A binder that settles on the face of a β-sheet has to satisfy a mixed surface, where greasy side chains that favor burial lie beside charged and polar groups that give up water only at a cost. That was the problem posed by this target, a PepSY domain-containing protein from Dysgonomonas, and the binder was a nanobody. All the structures and binding effects described here came from a predictive model, and none was measured at the bench.

Target sequence: MNKLHISFISMLMTLLLFSCKELTTEGLRQHIKEEITTEVAQINGVKVIDFQMVHEQGNYYNGTLTTKENGEVFVYDVIVTYDGSNYKWEIITE

Starting nanobody: QVQLQESGGGLVQAGGSLRLSCAASGIAGLETVMAWYRQTPGKQRERIAIIITPDRIKYVDSVKGRFTISRDDAKNTMYLQMNSLIPEDTAVYYCNLVIAADDYGGTFWGRGTQVTVSS

Computed backbone of the complex, before any changes:
């Protein structure tokens, strides 16, 4: 890419960031809760009861997932990362 | 209808102890998960302890061995026994309750109680 093309791409990325709203912690929590709920809906007898999430530091968030699985309540830690554009979650089973 | 009331906070010297209580009303007969969170100014809340049953308890590493969560279901009250307190434990402590009902969940928060640990 020539130098002008690189500079134009960088300016576009800045404008897109001003036009696209970064997810708040609550917005991110809702998105992740919906995705987890969709995933577990495929498992008989498993329901999501609650999902809480707090920002720890940097891109790192700590989640708490409460489920009901065949009538029994479980709580899992959920590792969440979010860099302002992309998020990822992993339920820690033990 | 669900209400949570924290108590037991205050000022304590480092090395001291406090016992926090969270009395819940409006939850008769409901299965619940209860937790303690804390929040330092300028930071988000962190979960420090969570209890489902006396046999299913989780702590964060920073409080293990020093804090003990418990619940008395006859009184609908959760407790946090805090021992060997350090200035880093200074925070507002919040009670959290999740109703584990199949058809609805509800999450509820207390108003918080201040704990201040002086050096």
């Amino acid at each position: 890419m020539n130098k002008l093309h690189i500079s134009f791409i960088s300016m576009l990325m800045t404008l897109l960031l001003f036009s696209c709203k970064e997810l708040t912690t609550e917005g991110l929590r809702q998105h992740i809760k919906e995705e987890i709920t969709t995933e577990v809906a495929q498992i008989n007898g498993v329901k999501v009861i609650d999902f809480q999430m707090v920002h720890e530091q940097g891109n790192y968030y700590n989640g708490t997932l409460t489920t009901k699985e065949n009538g029994e309540v479980f709580v899992y830690d959920v590792i969440v990362t979010y860099d302002g554009s992309n998020y990822k979650w992993e339920i820690i089973t033990e | 209808q669900v209400q949570l009331q924290e108590s037991g906070g205050g000022l304590v010297q480092a090395g001291g102890s406090l016992r926090l209580s969270c009395a819940a009303s409006g939850i008769a007969g409901l299965e619940t998960v209860m937790a303690w969170y804390r929040q330092t100014p300028g930071k988000q809340r962190e979960r420090i302890a969570i209890i489902i049953t006396p046999d299913r308890i989780k702590y964060v590493d920073s409080v293990k061995g020093r804090f003990t969560i418990s619940r008395d279901d006859a009184k609908n009250t959760m407790y946090l026994q805090m021992n060997s307190l350090i200035p880093e434990d200074t925070a507002v402590y919040y009670c959290n309750l999740v109703i584990a009902a199949d058809d609805y969940g509800g999450t509820f928060w207390g108003r918080g109680t201040q704990v201040t640990v002086s050096s």

Residues are numbered sequentially along each chain, not by an antibody scheme. At the start, the binder's CDR2 residues I50 and I52 lay against target V75, while E31 in CDR1 and D102 in CDR3 formed salt bridges with target K68. From the framework, Q44 rested on target H55, and R47 engaged target T64 and D77. Each step mutated the binder and was compared with the template, meaning the best design so far.

The first step combined R56N and T107P. R56 had formed a salt bridge with target E72 and a hydrogen bond to the backbone of V73, while T107 only grazed target D50 and Q52. The pair outperformed the starting design in silico and became the template. N56 made no lasting contact, but P107 packed against target Q52, which also gained a hydrogen bond from binder N96. Proline restricts the backbone and may have steadied CDR3, although the two mutations cannot be credited separately.

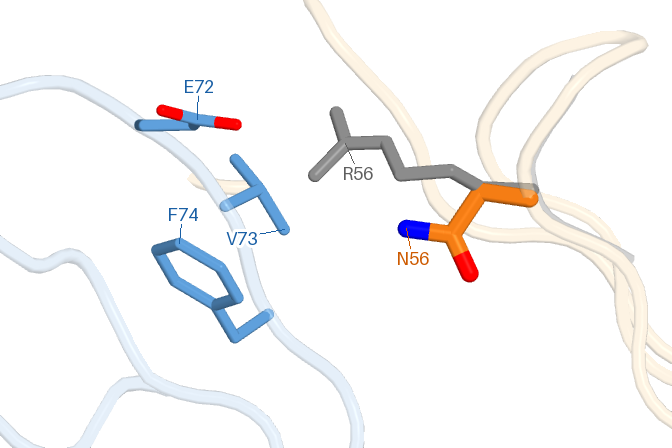
R56N beside target E72, V73 and F74, with the old side chain in gray, the new one in orange and target residues in blue. Here and below, any dashes link polar atoms that lie close in one sampled model; some don't hold up in repeat predictions, and the text doesn't count them.

Next came I99L and A100S. I99 had brushed target I49, and A100 had packed on target V73 while hydrogen bonding through its backbone to K68. The combination was predicted to be highly damaging. The model could not place the binder with confidence, leaving no contacts to explain why such modest changes mattered.

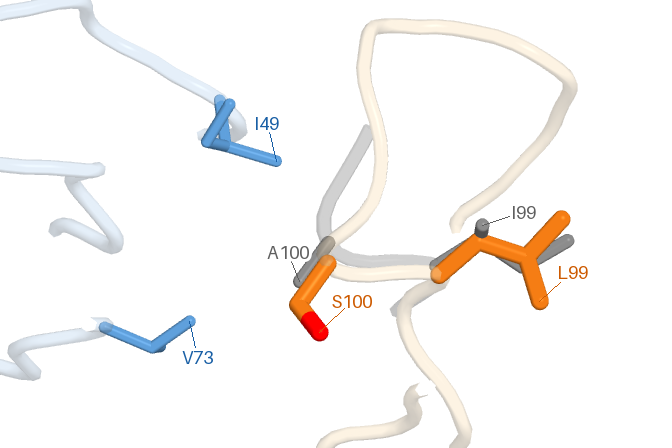
I99L and A100S near target I49 and V73.

V98I and P107T then altered the residues resting on target D50 and Q52, respectively. This variant ranked far lower than the template. I98 still met D50 and T107 hydrogen bonded to it, but binder N96 lost target Q52, V33 lost target V75, and I52 lost target F74. Such scattered losses suggest a shift across the interface that one new hydrogen bond did not repay.

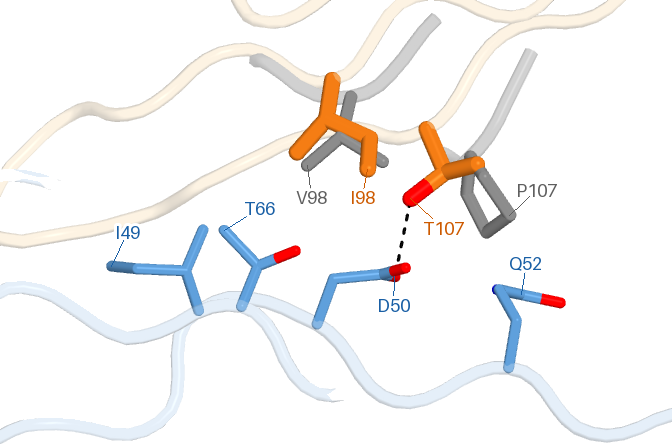
V98I and P107T with target I49, D50, Q52 and T66.

The fourth step paired V98I with P107I, again changing the contacts with target D50 and Q52. It was far inferior by the score. This time no reliable pose emerged, a difference from the previous variant that traced to isoleucine replacing threonine at 107.

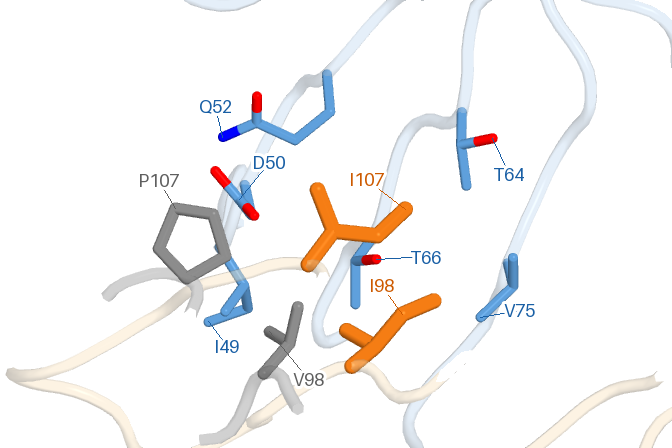
V98I and P107I among target I49, D50, Q52, T64, T66 and V75.

I52S and P107N followed. I52 had covered target V73, F74 and V75, and P107 had leaned on target Q52. The design ranked lower. S52 held no steady contact, N107 hydrogen bonded to target D50, and binder D102 lost the salt bridge it made with target K47 in the template. Serine was probably too small and polar to cover the hydrophobic patch.

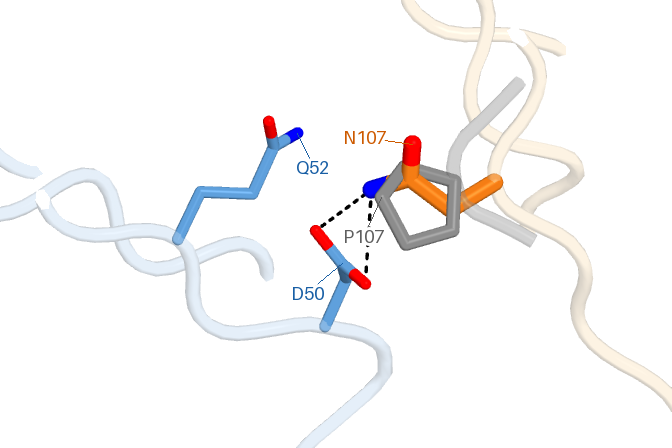
P107N next to target D50 and Q52.

A100T and A101F enlarged two alanines, the first touching target K68 and V73 and the second skimming target I49. The change was predicted to be strongly deleterious. T100 kept its contacts and added I49, F101 only grazed K68, and binder E31 no longer packed on V73. The phenyl ring found little to bury itself against, though the contacts hardly account for so large a drop.

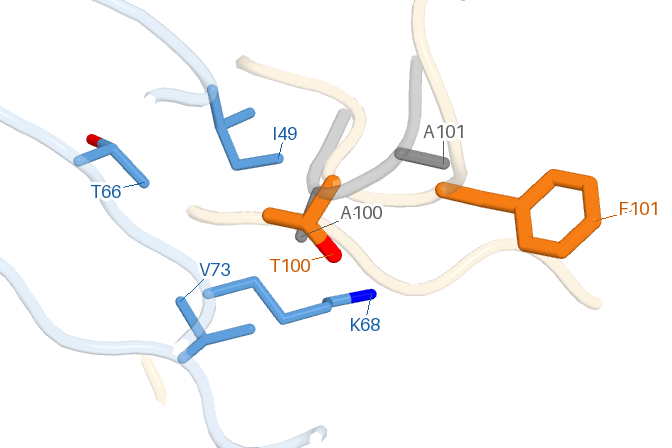
A100T and A101F with target I49, T66, K68 and V73.

The seventh step made I52Y, over target V73 to V75, and V98R, against target D50. It underperformed badly in silico, and no dependable pose was found. Arginine beside an aspartate looks attractive on paper, but a long side chain needs room as well as an opposite charge, and it may have lacked that here.

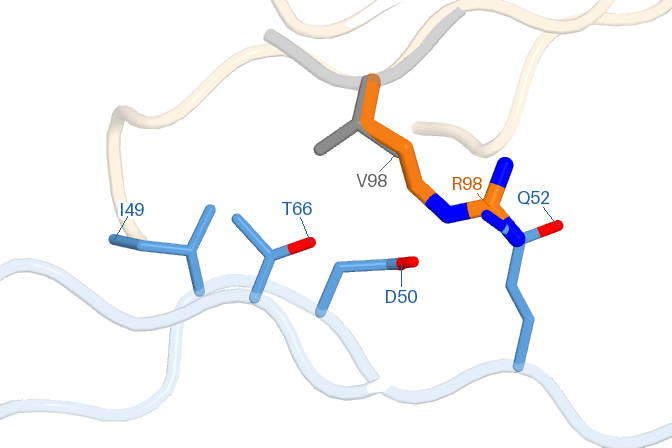
V98R, overlaid on the template's pose, near target I49, D50, Q52 and T66.

V98N and A100W changed the residue on target D50 and the one touching target K68 and V73. The variant ranked far lower and could not be placed confidently. Tryptophan may have crowded a spot that alanine had fitted, but the asparagine could also have been responsible.

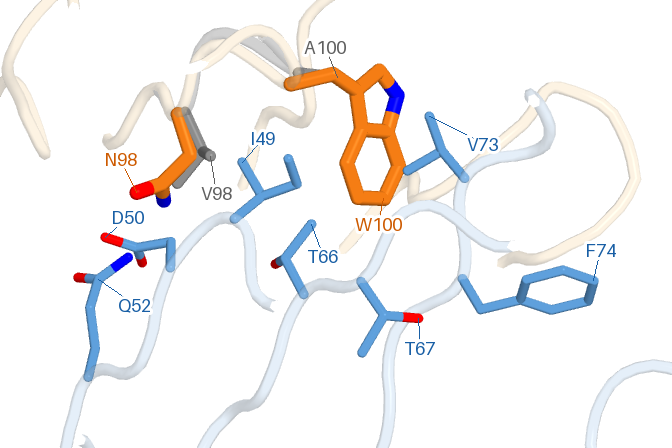
V98N and A100W, overlaid on the template's pose, with target I49, D50, Q52, T66, T67, V73 and F74.

I52L and P107Y came next, replacing the side chains on target V73 to V75 and on target Q52. The pair was predicted to be very damaging. Y107 still packed on Q52 and binder D102 gained a salt bridge with target K68, but L52 reached only V73. Leucine is as greasy as isoleucine, so the reduced coverage may reflect its different branching.

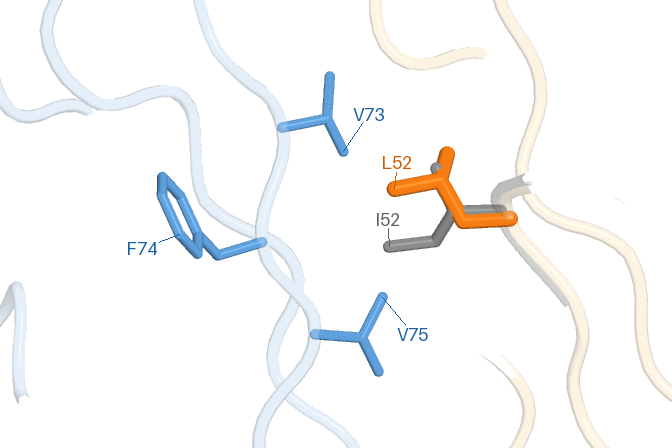
I52L against target V73, F74 and V75.

The tenth step joined V98G with D102Q. V98 had rested on target D50, and D102 had both packed and formed a salt bridge with target K47. The result was markedly inferior by the score, with no trustworthy pose. Losing the valine's packing, loosening the backbone with glycine and removing a charge could each have contributed.

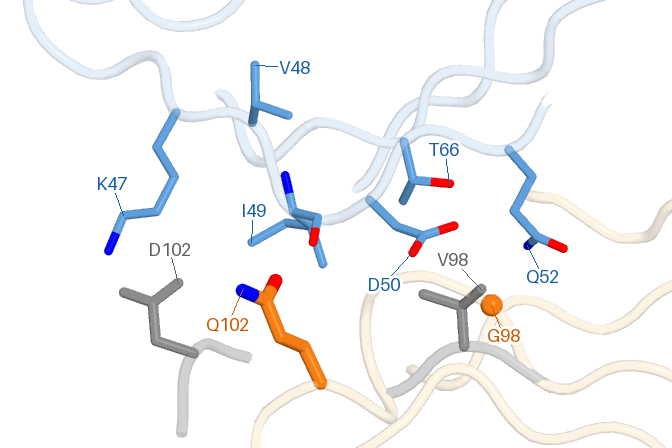
V98G and D102Q, overlaid on the template's pose, with target K47, V48, I49, D50, Q52 and T66.

A101N was then combined with P107Y, at positions that had brushed target I49 and packed on target Q52. The design ranked well below the template, by a large margin. N101 only grazed I49 and K68, Y107 stayed on Q52, and binder V33 and I52 lost target V75 and F74. As in the earlier Y107 variant, binder D102 gained a salt bridge with K68, which evidently did not compensate.

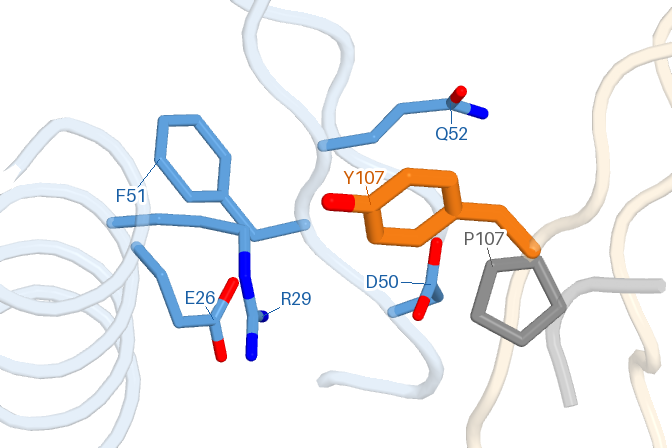
P107Y near target E26, R29, D50, F51 and Q52.

E31Y and D102E addressed two acidic residues. E31 had paired with target K68 and packed on V73, while D102 had paired with target K47. Together they were predicted to be strongly deleterious. E102 kept its salt bridge, but Y31 retained only the V73 packing. Binder K58 gained a hydrogen bond to the target V75 backbone, and I52 lost target F74. The missing charge opposite K68 is a plausible cause, although it was not isolated.

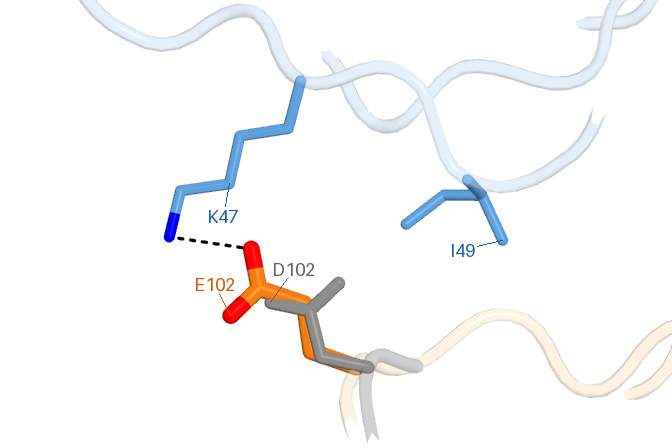
D102E beside target K47 and I49.

In the thirteenth step, K58R changed a residue lying on target V75, and D102N changed the partner of target K47. The variant underperformed severely in silico. R58 hydrogen bonded to the V75 backbone, but N102 scarcely reached K47, as might be expected of a neutral amide. Binder V33 also lost V75, and I52 lost target V73 and F74, so both ionic and hydrophobic contacts had thinned.

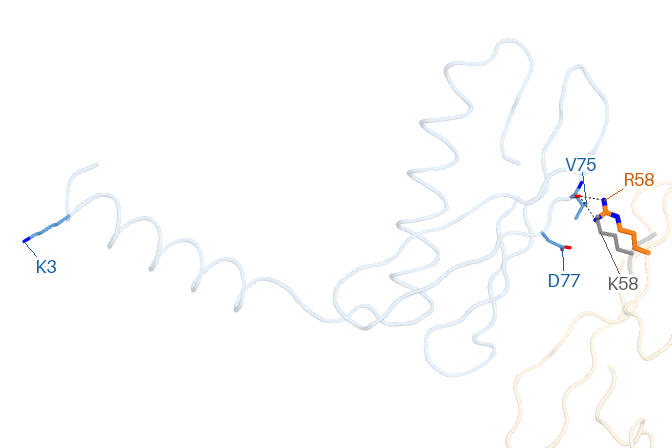
K58R with target K3, V75 and D77.

N96D and I99L altered the hydrogen bond partner of target Q52 and the residue skimming target I49. The design ranked far lower, and its pose was unresolved. Aspartate might have been repelled by nearby target D50, but I99L had also been present in an earlier variant that could not be placed.

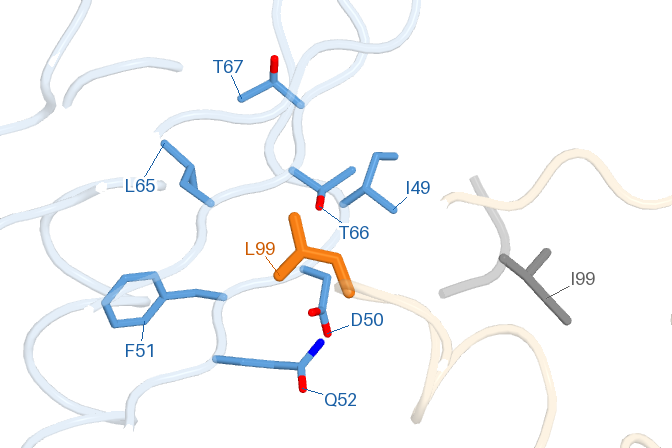
I99L, overlaid on the template's pose, among target I49, D50, F51, Q52, L65, T66 and T67.

I52Y and D102M then replaced the residues on target V73 to V75 and on target K47. This was predicted to be highly damaging. The binder adopted a different pose, with Y52 on target E56, Q57 and Y60, and M102 on target T81, D83, N86, Y87 and K88. Changing two widely spaced contacts at once may have left too little to specify the original site.

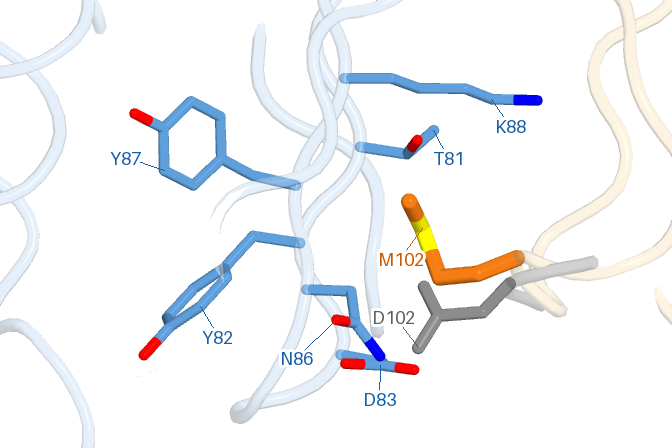
D102M near target T81, Y82, D83, N86, Y87 and K88, with the old binder overlaid on the new pose.

D102I and P107S changed the contacts with target K47 and Q52. The pair was far inferior by the score. I102 packed against K47 and K68 but could not balance their charge, and S107 only brushed D50 and Q52. Binder N96 lost its hydrogen bond, while V33 and I52 lost target V75 and F74, consistent with a generally looser fit.

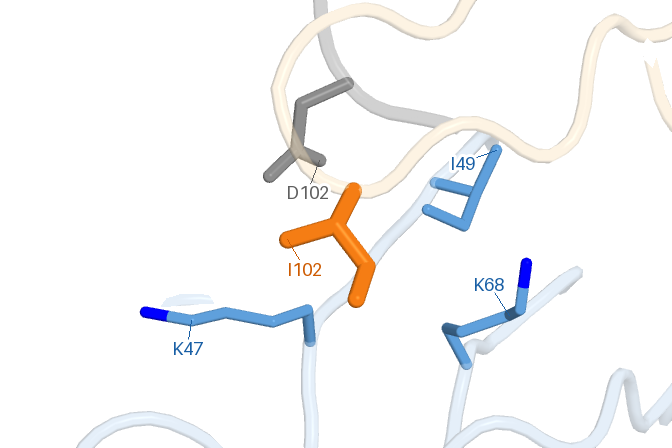
D102I with target K47, I49 and K68, with the old binder overlaid on the new pose.

The seventeenth step made A101P, where alanine had grazed target I49, and P107K, where proline had rested on target Q52. It ranked much lower and gave no confident placement. Adding one proline while removing another could have reshaped CDR3, though there were no contacts to confirm this.

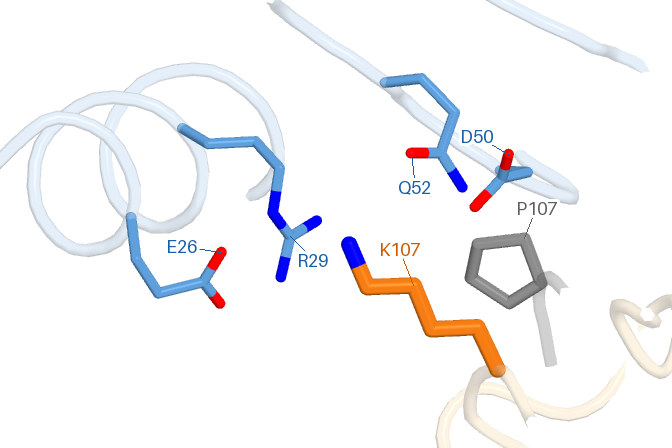
P107K near target E26, R29, D50 and Q52.

I52W and I99V followed, with I52 having covered target V73, F74 and V75 and I99 having skimmed target I49. The pair was predicted to be advantageous and became the new template. W52 packed on V73 and V75 and hydrogen bonded to the V73 backbone, while V99 still only brushed I49. Binder I50 lost V75, and A100 lost V73. An indole offers both a broad nonpolar face and an NH donor, which plausibly suited this strand, but the valine may have helped too.

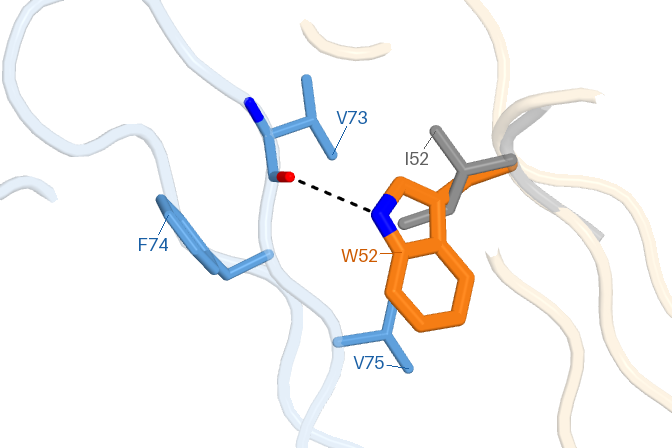
I52W against target V73, F74 and V75.

On this template, V33I and K58Y changed a residue packed on target V75 and one that lightly touched target V75 and D77. The variant underperformed heavily in silico. I33 now lay on target T66 and V73, and Y58 had no persistent partner. The extra methyl group may have fitted poorly beside V75, while the tyrosine added nothing visible.

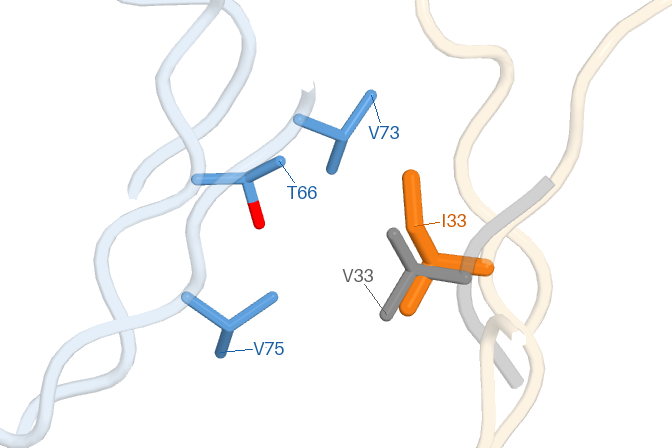
V33I with target T66, V73 and V75.

The best design overall was therefore the one carrying R56N, T107P, I52W and I99V. It ranked far higher than the starting nanobody, and its interface was predicted with confidence.

Final nanobody: QVQLQESGGGLVQAGGSLRLSCAASGIAGLETVMAWYRQTPGKQRERIAIIWTPDNIKYVDSVKGRFTISRDDAKNTMYLQMNSLIPEDTAVYYCNLVVAADDYGGPFWGRGTQVTVSS

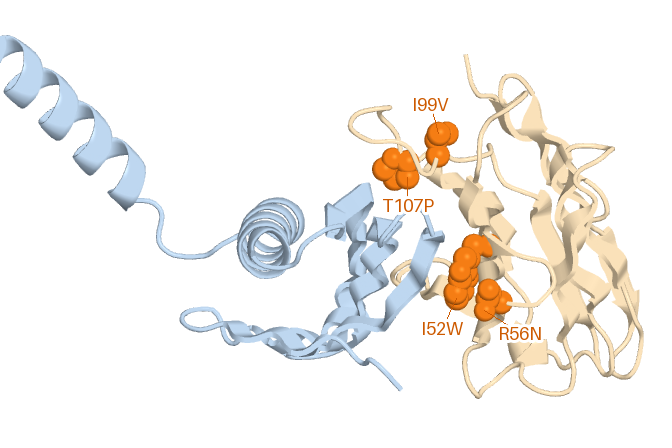
The whole final complex, with the target in pale blue, the binder in pale orange and the side chains that differ from the start as orange spheres.

Because mutations always came in pairs, the preferences at single positions remain inferences. The predictions favor hydrophobic cover for target V73 and V75, supplied by binder V33 and by W52, which also hydrogen bonds to the strand's backbone. They favor acidic side chains at binder 31 and 102, facing target K68 and K47, and R47 opposite target T64 and D77, although that arginine and Q44 on target H55 were never varied. In CDR3 they favor a compact set, with N96 and P107 at target Q52, V98 on target D50, and A100 presenting its backbone to target K68. The changes to avoid, by these predictions, are removing the acids, replacing V98 or P107, putting leucine at 99, adding bulk at 100 and 101, and trading hydrophobic packing for an isolated hydrogen bond or salt bridge.